The target is a MoaD/ThiS family protein from Burkholderiales, and the binder is a nanobody, numbered sequentially along its chain.

Target sequence: MSLPNDPDDAPTSLSFTVTVNAQARTLPAASTLADLMALIGETSTATAPATATAVNGEFVPISRRAARTLREGDQVTCFQLIVGG

Starting nanobody, the first parent sequence: QVQLQESGGGLVQAGGSLRLSCAASGSDSSHDRRTWYRQAPGKQREWVATMYSYGFTVYASSVEGRFTLSRDNAKNTVYLQMNSLKPEDTAVYYCNLYRDYAYYWGQGTQVTVSS

The predicted pose of the binder on its target:
Amino acid sequence: MSLPNDPDDAPTSLSFTVTVNAQARTLPAASTLADLMALIGETSTATAPATATAVNGEFVPISRRAARTLREGDQVTCFQLIVGG
Amino acid sequence: QVQLQESGGGLVQAGGSLRLSCAASGSDSSHDRRTWYRQAPGKQREWVATMYSYGFTVYASSVEGRFTLSRDNAKNTVYLQMNSLKPEDTAVYYCNLYRDYAYYWGQGTQVTVSS
């Protein structure tokens, strides 16, 4: 606990920041893409038009969201799938 | 299967305090992560605060310094102490329990802050 006063080890190490459609969102450590989707209210199901997600430009399907751990600086893009056809 | 019950919501004057409870039944909470969210009328749900299974807490900037999480392990209950309440804190507050890739939600408890 008594680390040196180094700004690189500041209190933000217990949380991290991602962007969702260019808006910053702070998440607690170990959050996944599924956690992020729950936060923003986009808990798509197979029976409703799904929201598509990409992390750092790479598509992440719904089945992989719970396993996709996010890290500081990840860029998440959310799109409504029905619009893009 | 986990059941969550939020309680402690109500009407409070600005500047006042309120304590919310999130009690979990049928679950050993030593591995559980507890998160409070809130949703005001006509707005998107917003992250408020998270307590890790080992007691670490992280707060959204809008509530940091005013809200405090605590835990009673014997009662399997997480508390959100809300101080210096403002009208913009008015919302339905939801407790979420995350365990082993599954989310469990309570029904929500209404907090109304009036001047």

Every structure and every outcome described here is computed: the effects come from a structure prediction model's view of the interface, and no experiment has confirmed them.

The first candidate carries the replacement Y98L. Y98 sits in CDR3 of the binder and has no lasting contact with the target. The replacement is predicted to be advantageous, so L98 joins the parent sequence. The new leucine just grazes the target's D35, and elsewhere the binder's Q44 now rests against the target's R25. A smaller side chain may suit this spot better than a bulky aromatic one, though contacts this light don't settle the matter.

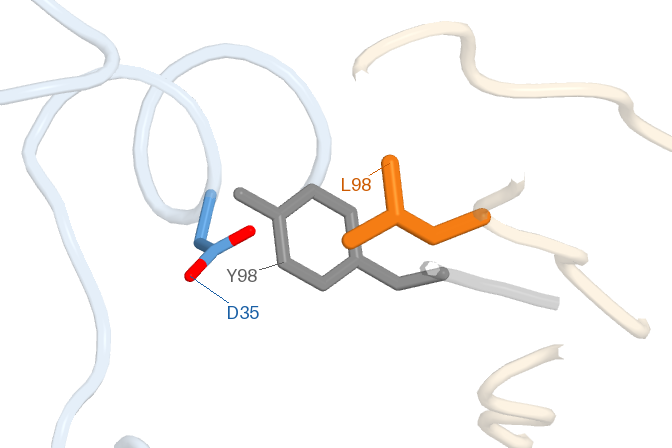
Close-up of Y98L, with the old side chain in gray, the new one in orange and the target's D35 in blue. Each close-up shows one of several predicted models, with close polar atoms joined by dashes; some don't hold up in repeat predictions, and the text doesn't count them.

Next comes Y101D, also in CDR3. In the parent sequence, Y101 lays its ring against A66, a helix residue of the target. With aspartate there, the candidate ranks higher, and D101 is carried forward. What remains is a faint touch on A66. So the prediction improves while a contact shrinks, and the contacts don't tell us why. They do show that a visible contact isn't always one worth keeping.

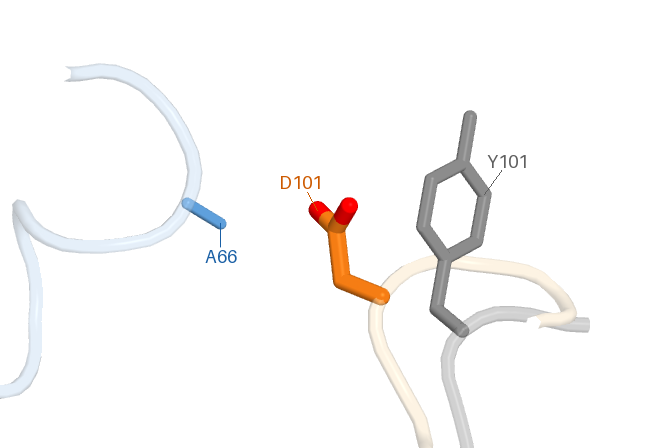
Close-up of Y101D, with the target's A66.

Now A102V, one position along in CDR3. A102 has no steady contact with the target. The candidate is predicted to bind about as tightly as the parent sequence, which stays as it is. V102 doesn't reach the target either. Valine adds a little greasy bulk, and with no partner within reach, that bulk probably has little to act on.

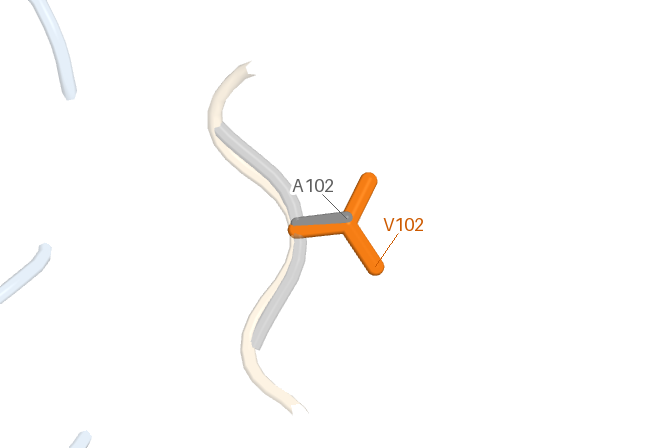
Close-up of A102V, where no target residue is close enough to be drawn.

We move to CDR1 with R33H. The binder's R33 forms a salt bridge with the target's D35, positive charge against negative. The replacement is predicted to be severely damaging, and arginine stays. The model no longer settles on a reliable placement for the complex, so there are no new contacts to read. Histidine is shorter than arginine and mostly uncharged at neutral pH, so it probably can't replace that charge pairing.

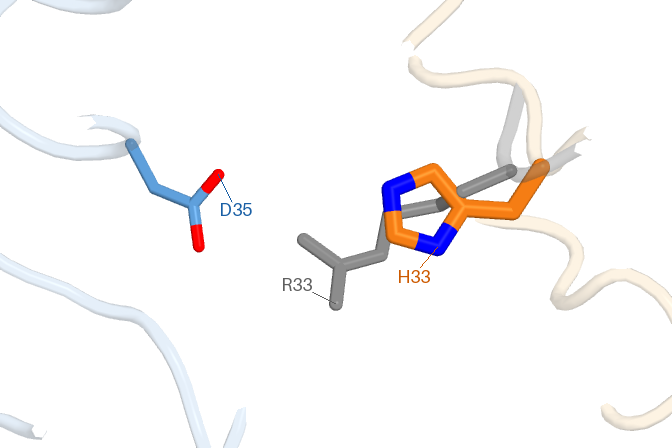
Close-up of R33H, with the variant laid onto the earlier design's pose and the target's D35 shown.

The next candidate makes two replacements together, S29L in CDR1 and Y54S in CDR2. Neither S29 nor Y54 has a steady contact with the target. The pair ranks lower than the parent sequence, and neither replacement is kept. L29 and S54 don't touch the target either, so the contacts leave the drop unexplained. Nor can we say which of the two is responsible.

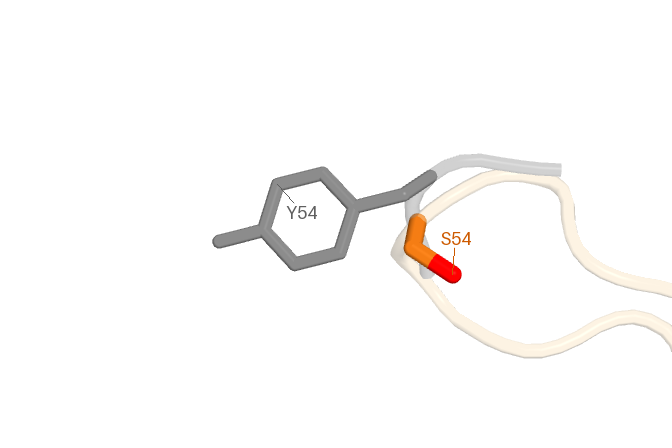
Close-up of Y54S, where no target residue is close enough to be drawn.

Here is another CDR2 pair, Y52D with Y54S. Y52 uses its side chain to hydrogen-bond the backbone of the target's A29, while Y54 has no steady contact. Together, the two replacements are predicted to bind more tightly, and both D52 and S54 enter the parent sequence. Neither new residue holds a steady contact, and the hydrogen bond to A29 is gone. The contacts can't account for the gain, and the credit can't be divided between the two. We do learn that Y54S can be part of a favorable combination, even though it also appeared in an unfavorable one.

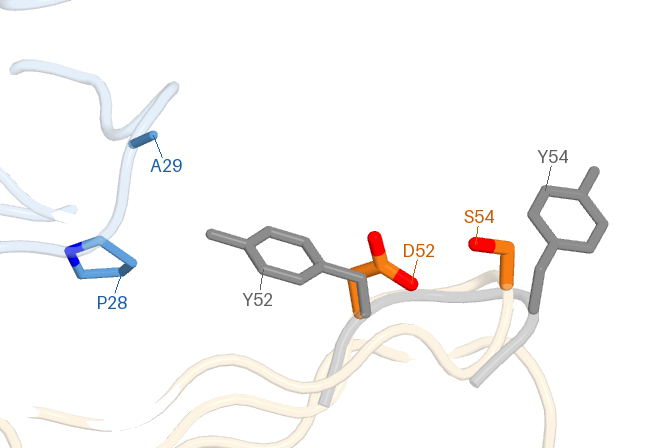
Close-up of Y52D and Y54S, with the target's P28 and A29.

Back in CDR3, we try Y103L. Y103 is a busy residue: its ring rests against the target's A34, D35 and A38, and its side chain hydrogen-bonds both the backbone and the side chain of D35. The predicted effect is strongly negative, so tyrosine stays. The model finds no dependable placement for this candidate. Leucine is greasy enough to pack, but it has neither an aromatic ring nor a hydroxyl, so the hydrogen bonds to D35 can't be remade.

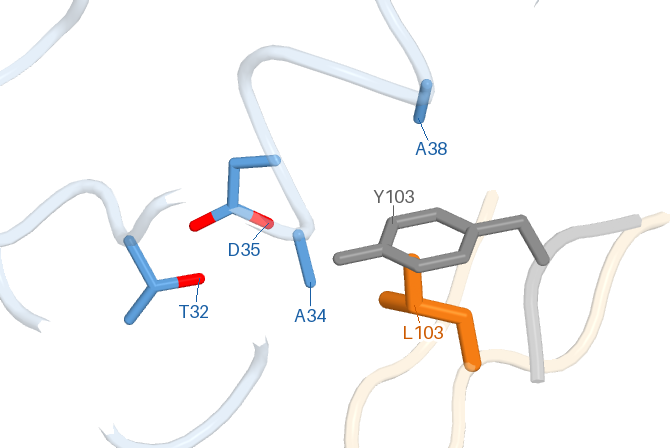
Close-up of Y103L, with the target's T32, A34, D35 and A38.

R33 comes up again, this time as R33Q. In the parent sequence it still holds its salt bridge with the target's D35. The candidate is predicted to bind far more weakly, and the replacement is dropped. Once more the model's placement can't be trusted, so no contacts can be listed. Glutamine is polar and can hydrogen-bond, but it is neutral. That suggests polarity alone doesn't stand in for a positive charge facing D35.

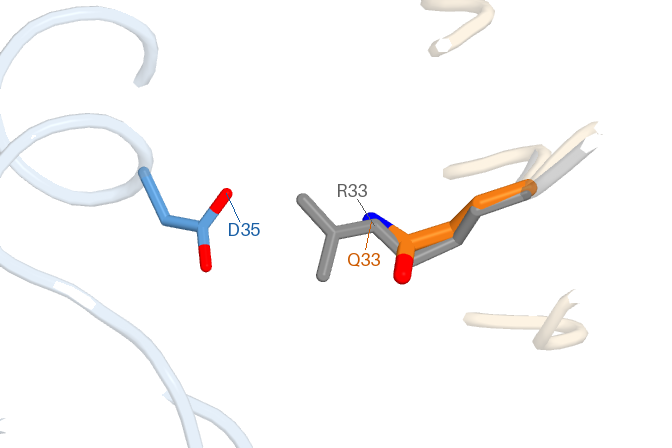
Close-up of R33Q, with the variant laid onto the earlier design's pose and the target's D35 shown.

This candidate combines D101N and Y103F, both in CDR3. D101 only skims the target's A66, while Y103 has the packing and hydrogen bonds we have just seen. The pair ranks lower than the parent sequence, by a clear margin but not a collapse, and neither replacement is kept. N101 now sits more firmly against A66. F103 still packs against A34 and D35, but it loses its contact with A38 and both hydrogen bonds. Phenylalanine is tyrosine without the hydroxyl, so the missing hydrogen bonds may well contribute, though D101N could share the blame.

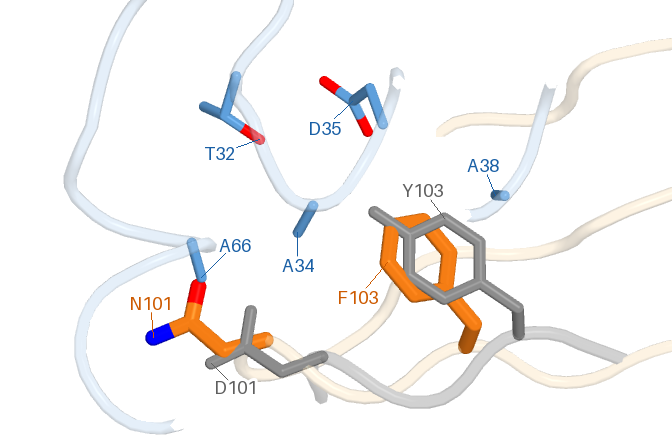
Close-up of Y103F and D101N, with the target's T32, A34, D35, A38 and A66.

With R33L, the CDR1 arginine and its salt bridge to the target's D35 give way to a greasy side chain. The replacement is predicted to be highly damaging, and R33 remains. The model again offers no trustworthy pose. Leucine has no charge and no polar group to offer an aspartate. Histidine, glutamine and leucine differ a good deal from one another, but all of them lack arginine's full positive charge, which is the likeliest common thread.

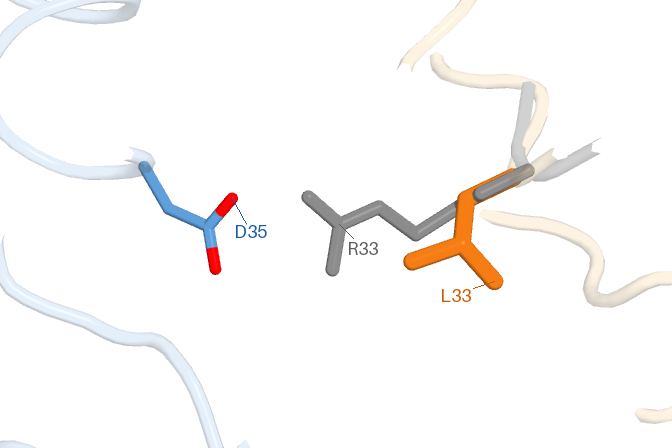
Close-up of R33L, with the variant laid onto the earlier design's pose and the target's D35 shown.

Now T50L in CDR2 is paired with D101Y in CDR3, which restores the tyrosine of the starting nanobody. T50 lightly touches the target's P28, and D101 lightly touches A66. The candidate ranks far lower, and the parent sequence keeps T50 and D101. Yet both contacts grow: L50 packs against P28, and Y101 against A66. More contact at these two points clearly doesn't bring a better prediction. The pair alone doesn't tell us which replacement does the harm.

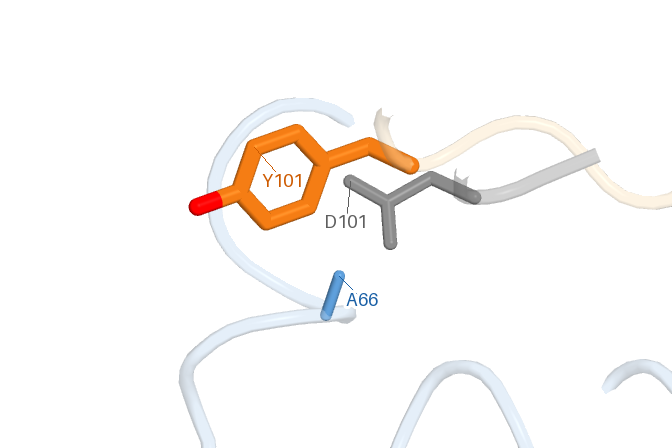
Close-up of D101Y, with the target's A66.

T50L returns, this time alongside L98Q in CDR3. T50 has its slight touch on the target's P28, and L98 an equally slight one on D35. The predicted effect is strongly negative, and neither replacement is adopted. L50 again packs against P28, while Q98 grazes D35 much as leucine did. T50L is common to this candidate and the previous one, which casts suspicion on it, but it hasn't yet been seen alone.

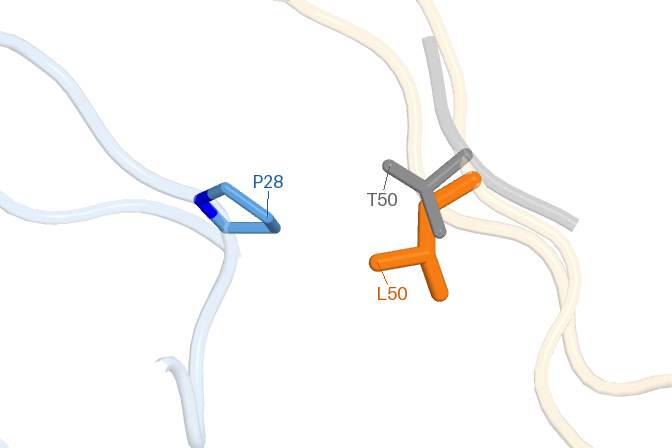
Close-up of T50L, with the target's P28.

Y103A trims the central CDR3 tyrosine almost to nothing. At stake are its packing against the target's A34, D35 and A38 and its hydrogen bonds to D35. The candidate is predicted to bind much more weakly, and Y103 stays. The model can't place the complex with confidence. Alanine has no ring to cover those residues and no hydroxyl for D35, so it probably gives up both of tyrosine's contributions at once.

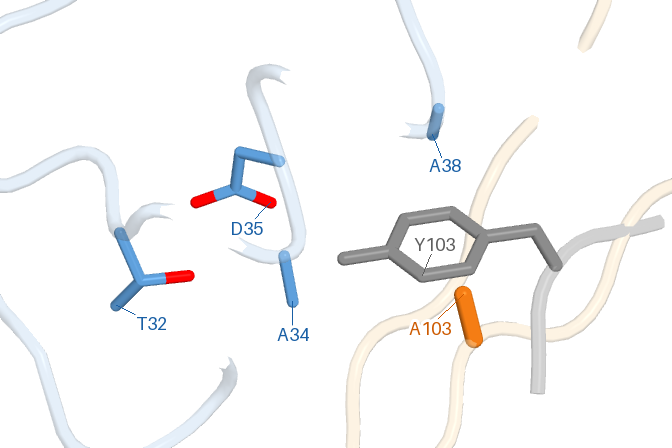
Close-up of Y103A, with the target's T32, A34, D35 and A38.

In CDR2, we look at V58R. V58 is a compact, greasy residue resting against the target's L14. The replacement is predicted to be very damaging, so valine is retained. R58 spreads itself thinly, with faint touches on L14, P28 and A29. Arginine is long and charged, and these neighbors give its charge no opposite partner, so it probably makes a poor exchange for valine's snug greasy contact.

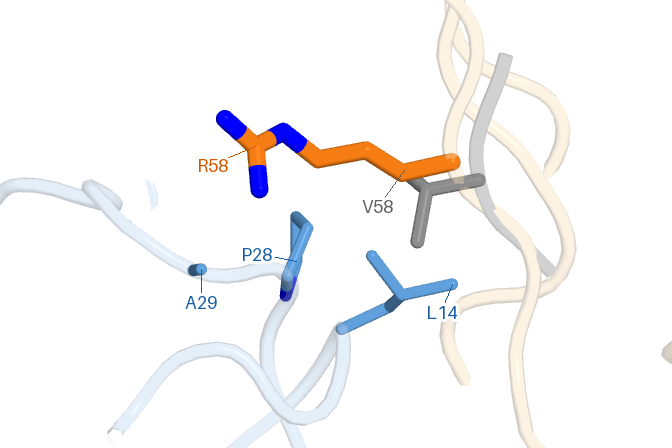
Close-up of V58R, with the target's L14, P28 and A29.

T50I tests position 50 of CDR2 by itself. T50 has only its light touch on the target's P28. The candidate ranks far below the parent sequence, and threonine stays. I50 does pack against P28, and the side chain of W47 gains a hydrogen bond to the backbone of the target's T26, but V58 loses its contact with L14. A bulkier, greasier residue at 50 may upset the fit of its neighbors, costing more than the new contacts return.

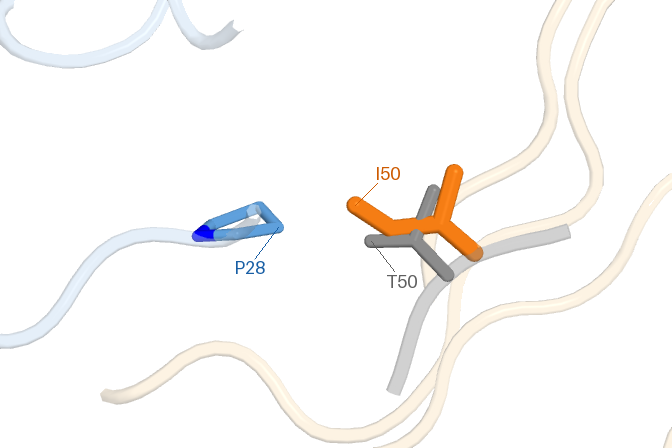
Close-up of T50I, with the target's P28.

Y103D puts a negative charge where the CDR3 tyrosine packs against the target's A34, D35 and A38 and hydrogen-bonds D35. The predicted effect is sharply negative, and the replacement is rejected. No reliable placement emerges. Aspartate lacks the aromatic ring, and its charge has the same sign as that of D35, so repulsion is a reasonable suspicion on top of the lost packing.

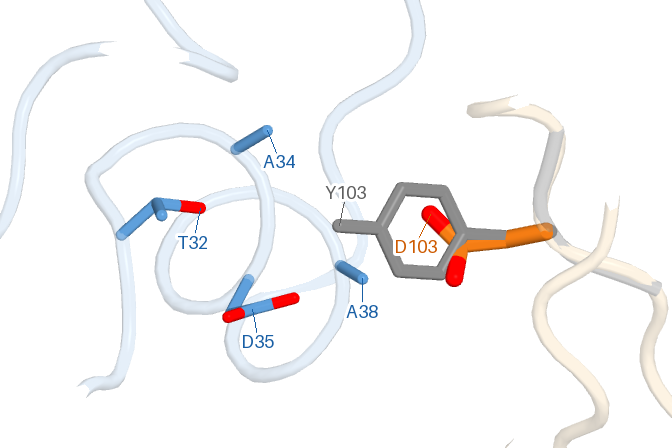
Close-up of Y103D, with the variant laid onto the earlier design's pose and the target's T32, A34, D35 and A38 shown.

F56L is a CDR2 replacement. F56 just reaches the target's L14. The change is predicted to be tolerated, with a ranking about level with the parent sequence, which is left unchanged. L56 has no steady contact with the target. Since the original touch was so slight, losing it probably costs little.

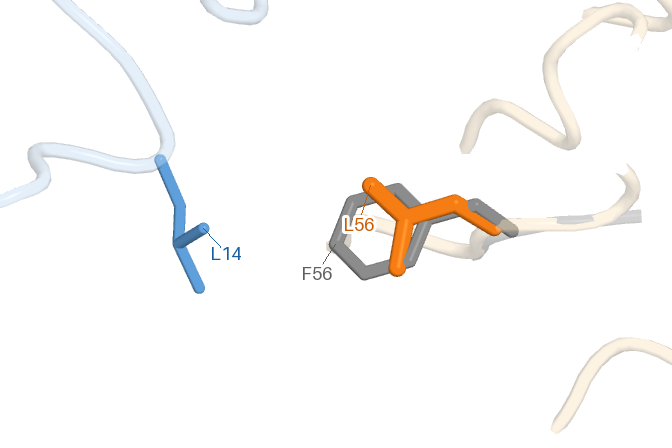
Close-up of F56L, with the target's L14.

L98I returns to the CDR3 position where leucine replaced tyrosine. L98 only grazes the target's D35. The candidate is predicted to bind far more weakly, and L98 stays. The model gives no dependable pose. Leucine and isoleucine match in size and polarity and differ only in where they branch, so a contact this slight doesn't explain so large a drop.

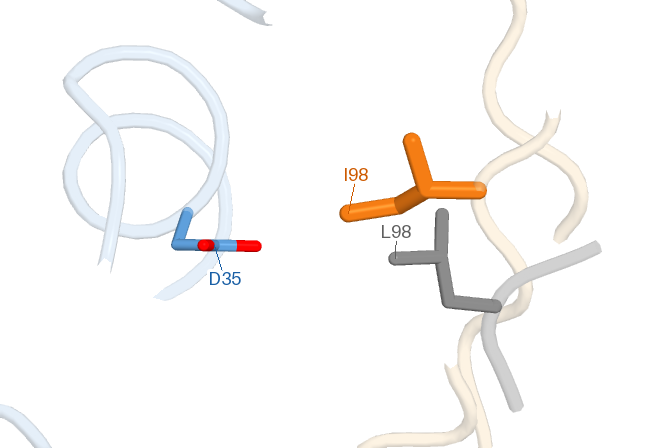
Close-up of L98I, with the target's D35.

The best design overall is therefore the parent sequence as it now stands, carrying Y98L, Y101D, Y52D and Y54S. It is predicted to bind far more tightly than the starting nanobody, and the model is confident of its interface.

Best design: QVQLQESGGGLVQAGGSLRLSCAASGSDSSHDRRTWYRQAPGKQREWVATMDSSGFTVYASSVEGRFTLSRDNAKNTVYLQMNSLKPEDTAVYYCNLLRDDAYYWGQGTQVTVSS

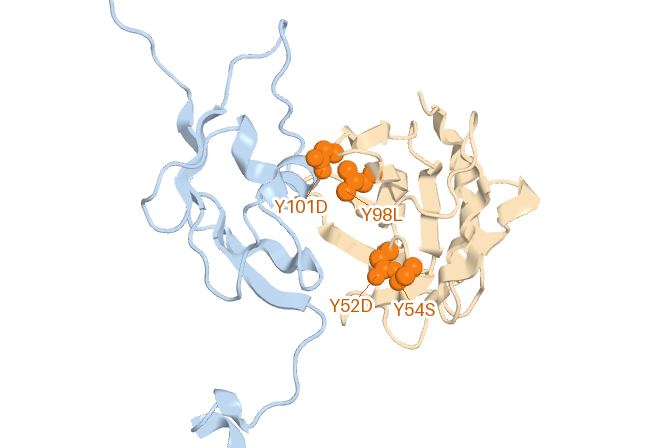
The whole final complex, with the target in pale blue, the binder in pale orange and the side chains that differ from the start as orange spheres.

So what does this target want from a binder, as far as the predictions go? Above all, they favor a partner for the target's D35. At position 33 that means arginine, since each neutral or mostly neutral substitute fares far worse. At position 103 it means tyrosine, whose ring packs against A34, D35 and A38 while its side chain hydrogen-bonds D35. Leucine, alanine and aspartate are all strongly disfavored there. Phenylalanine also ranks lower, though it was tested only together with D101N.

Around L14, the predictions favor a small greasy residue at position 58, where valine does well and arginine does badly. At position 50, they favor keeping threonine. Isoleucine is strongly disfavored on its own, and leucine appears in two poor pairs, even though both residues pack better against P28.

The framework contributes too. Y37 and R45 pack against the target's L39, Q44 reaches Q23 and R25, W47 covers S15, T26, L27 and P28, and W105 rests on A38. None of these was varied, so their importance is inferred from contacts alone.

Other positions call for care. At 98, leucine is favored over both tyrosine and isoleucine, while glutamine was seen only beside T50L. At 101, aspartate is favored over tyrosine; asparagine and the return to tyrosine both came in lower-ranking pairs. D52 and S54 are favored as a pair, with their separate shares unknown. Valine at 102 and leucine at 56 look neutral.

The broad advice is to protect the charge pairing and the tyrosine at D35, keep position 58 compact and greasy, and avoid adding greasy bulk at position 50 just to gain contact. In these predictions, more contact is not the same as a better design.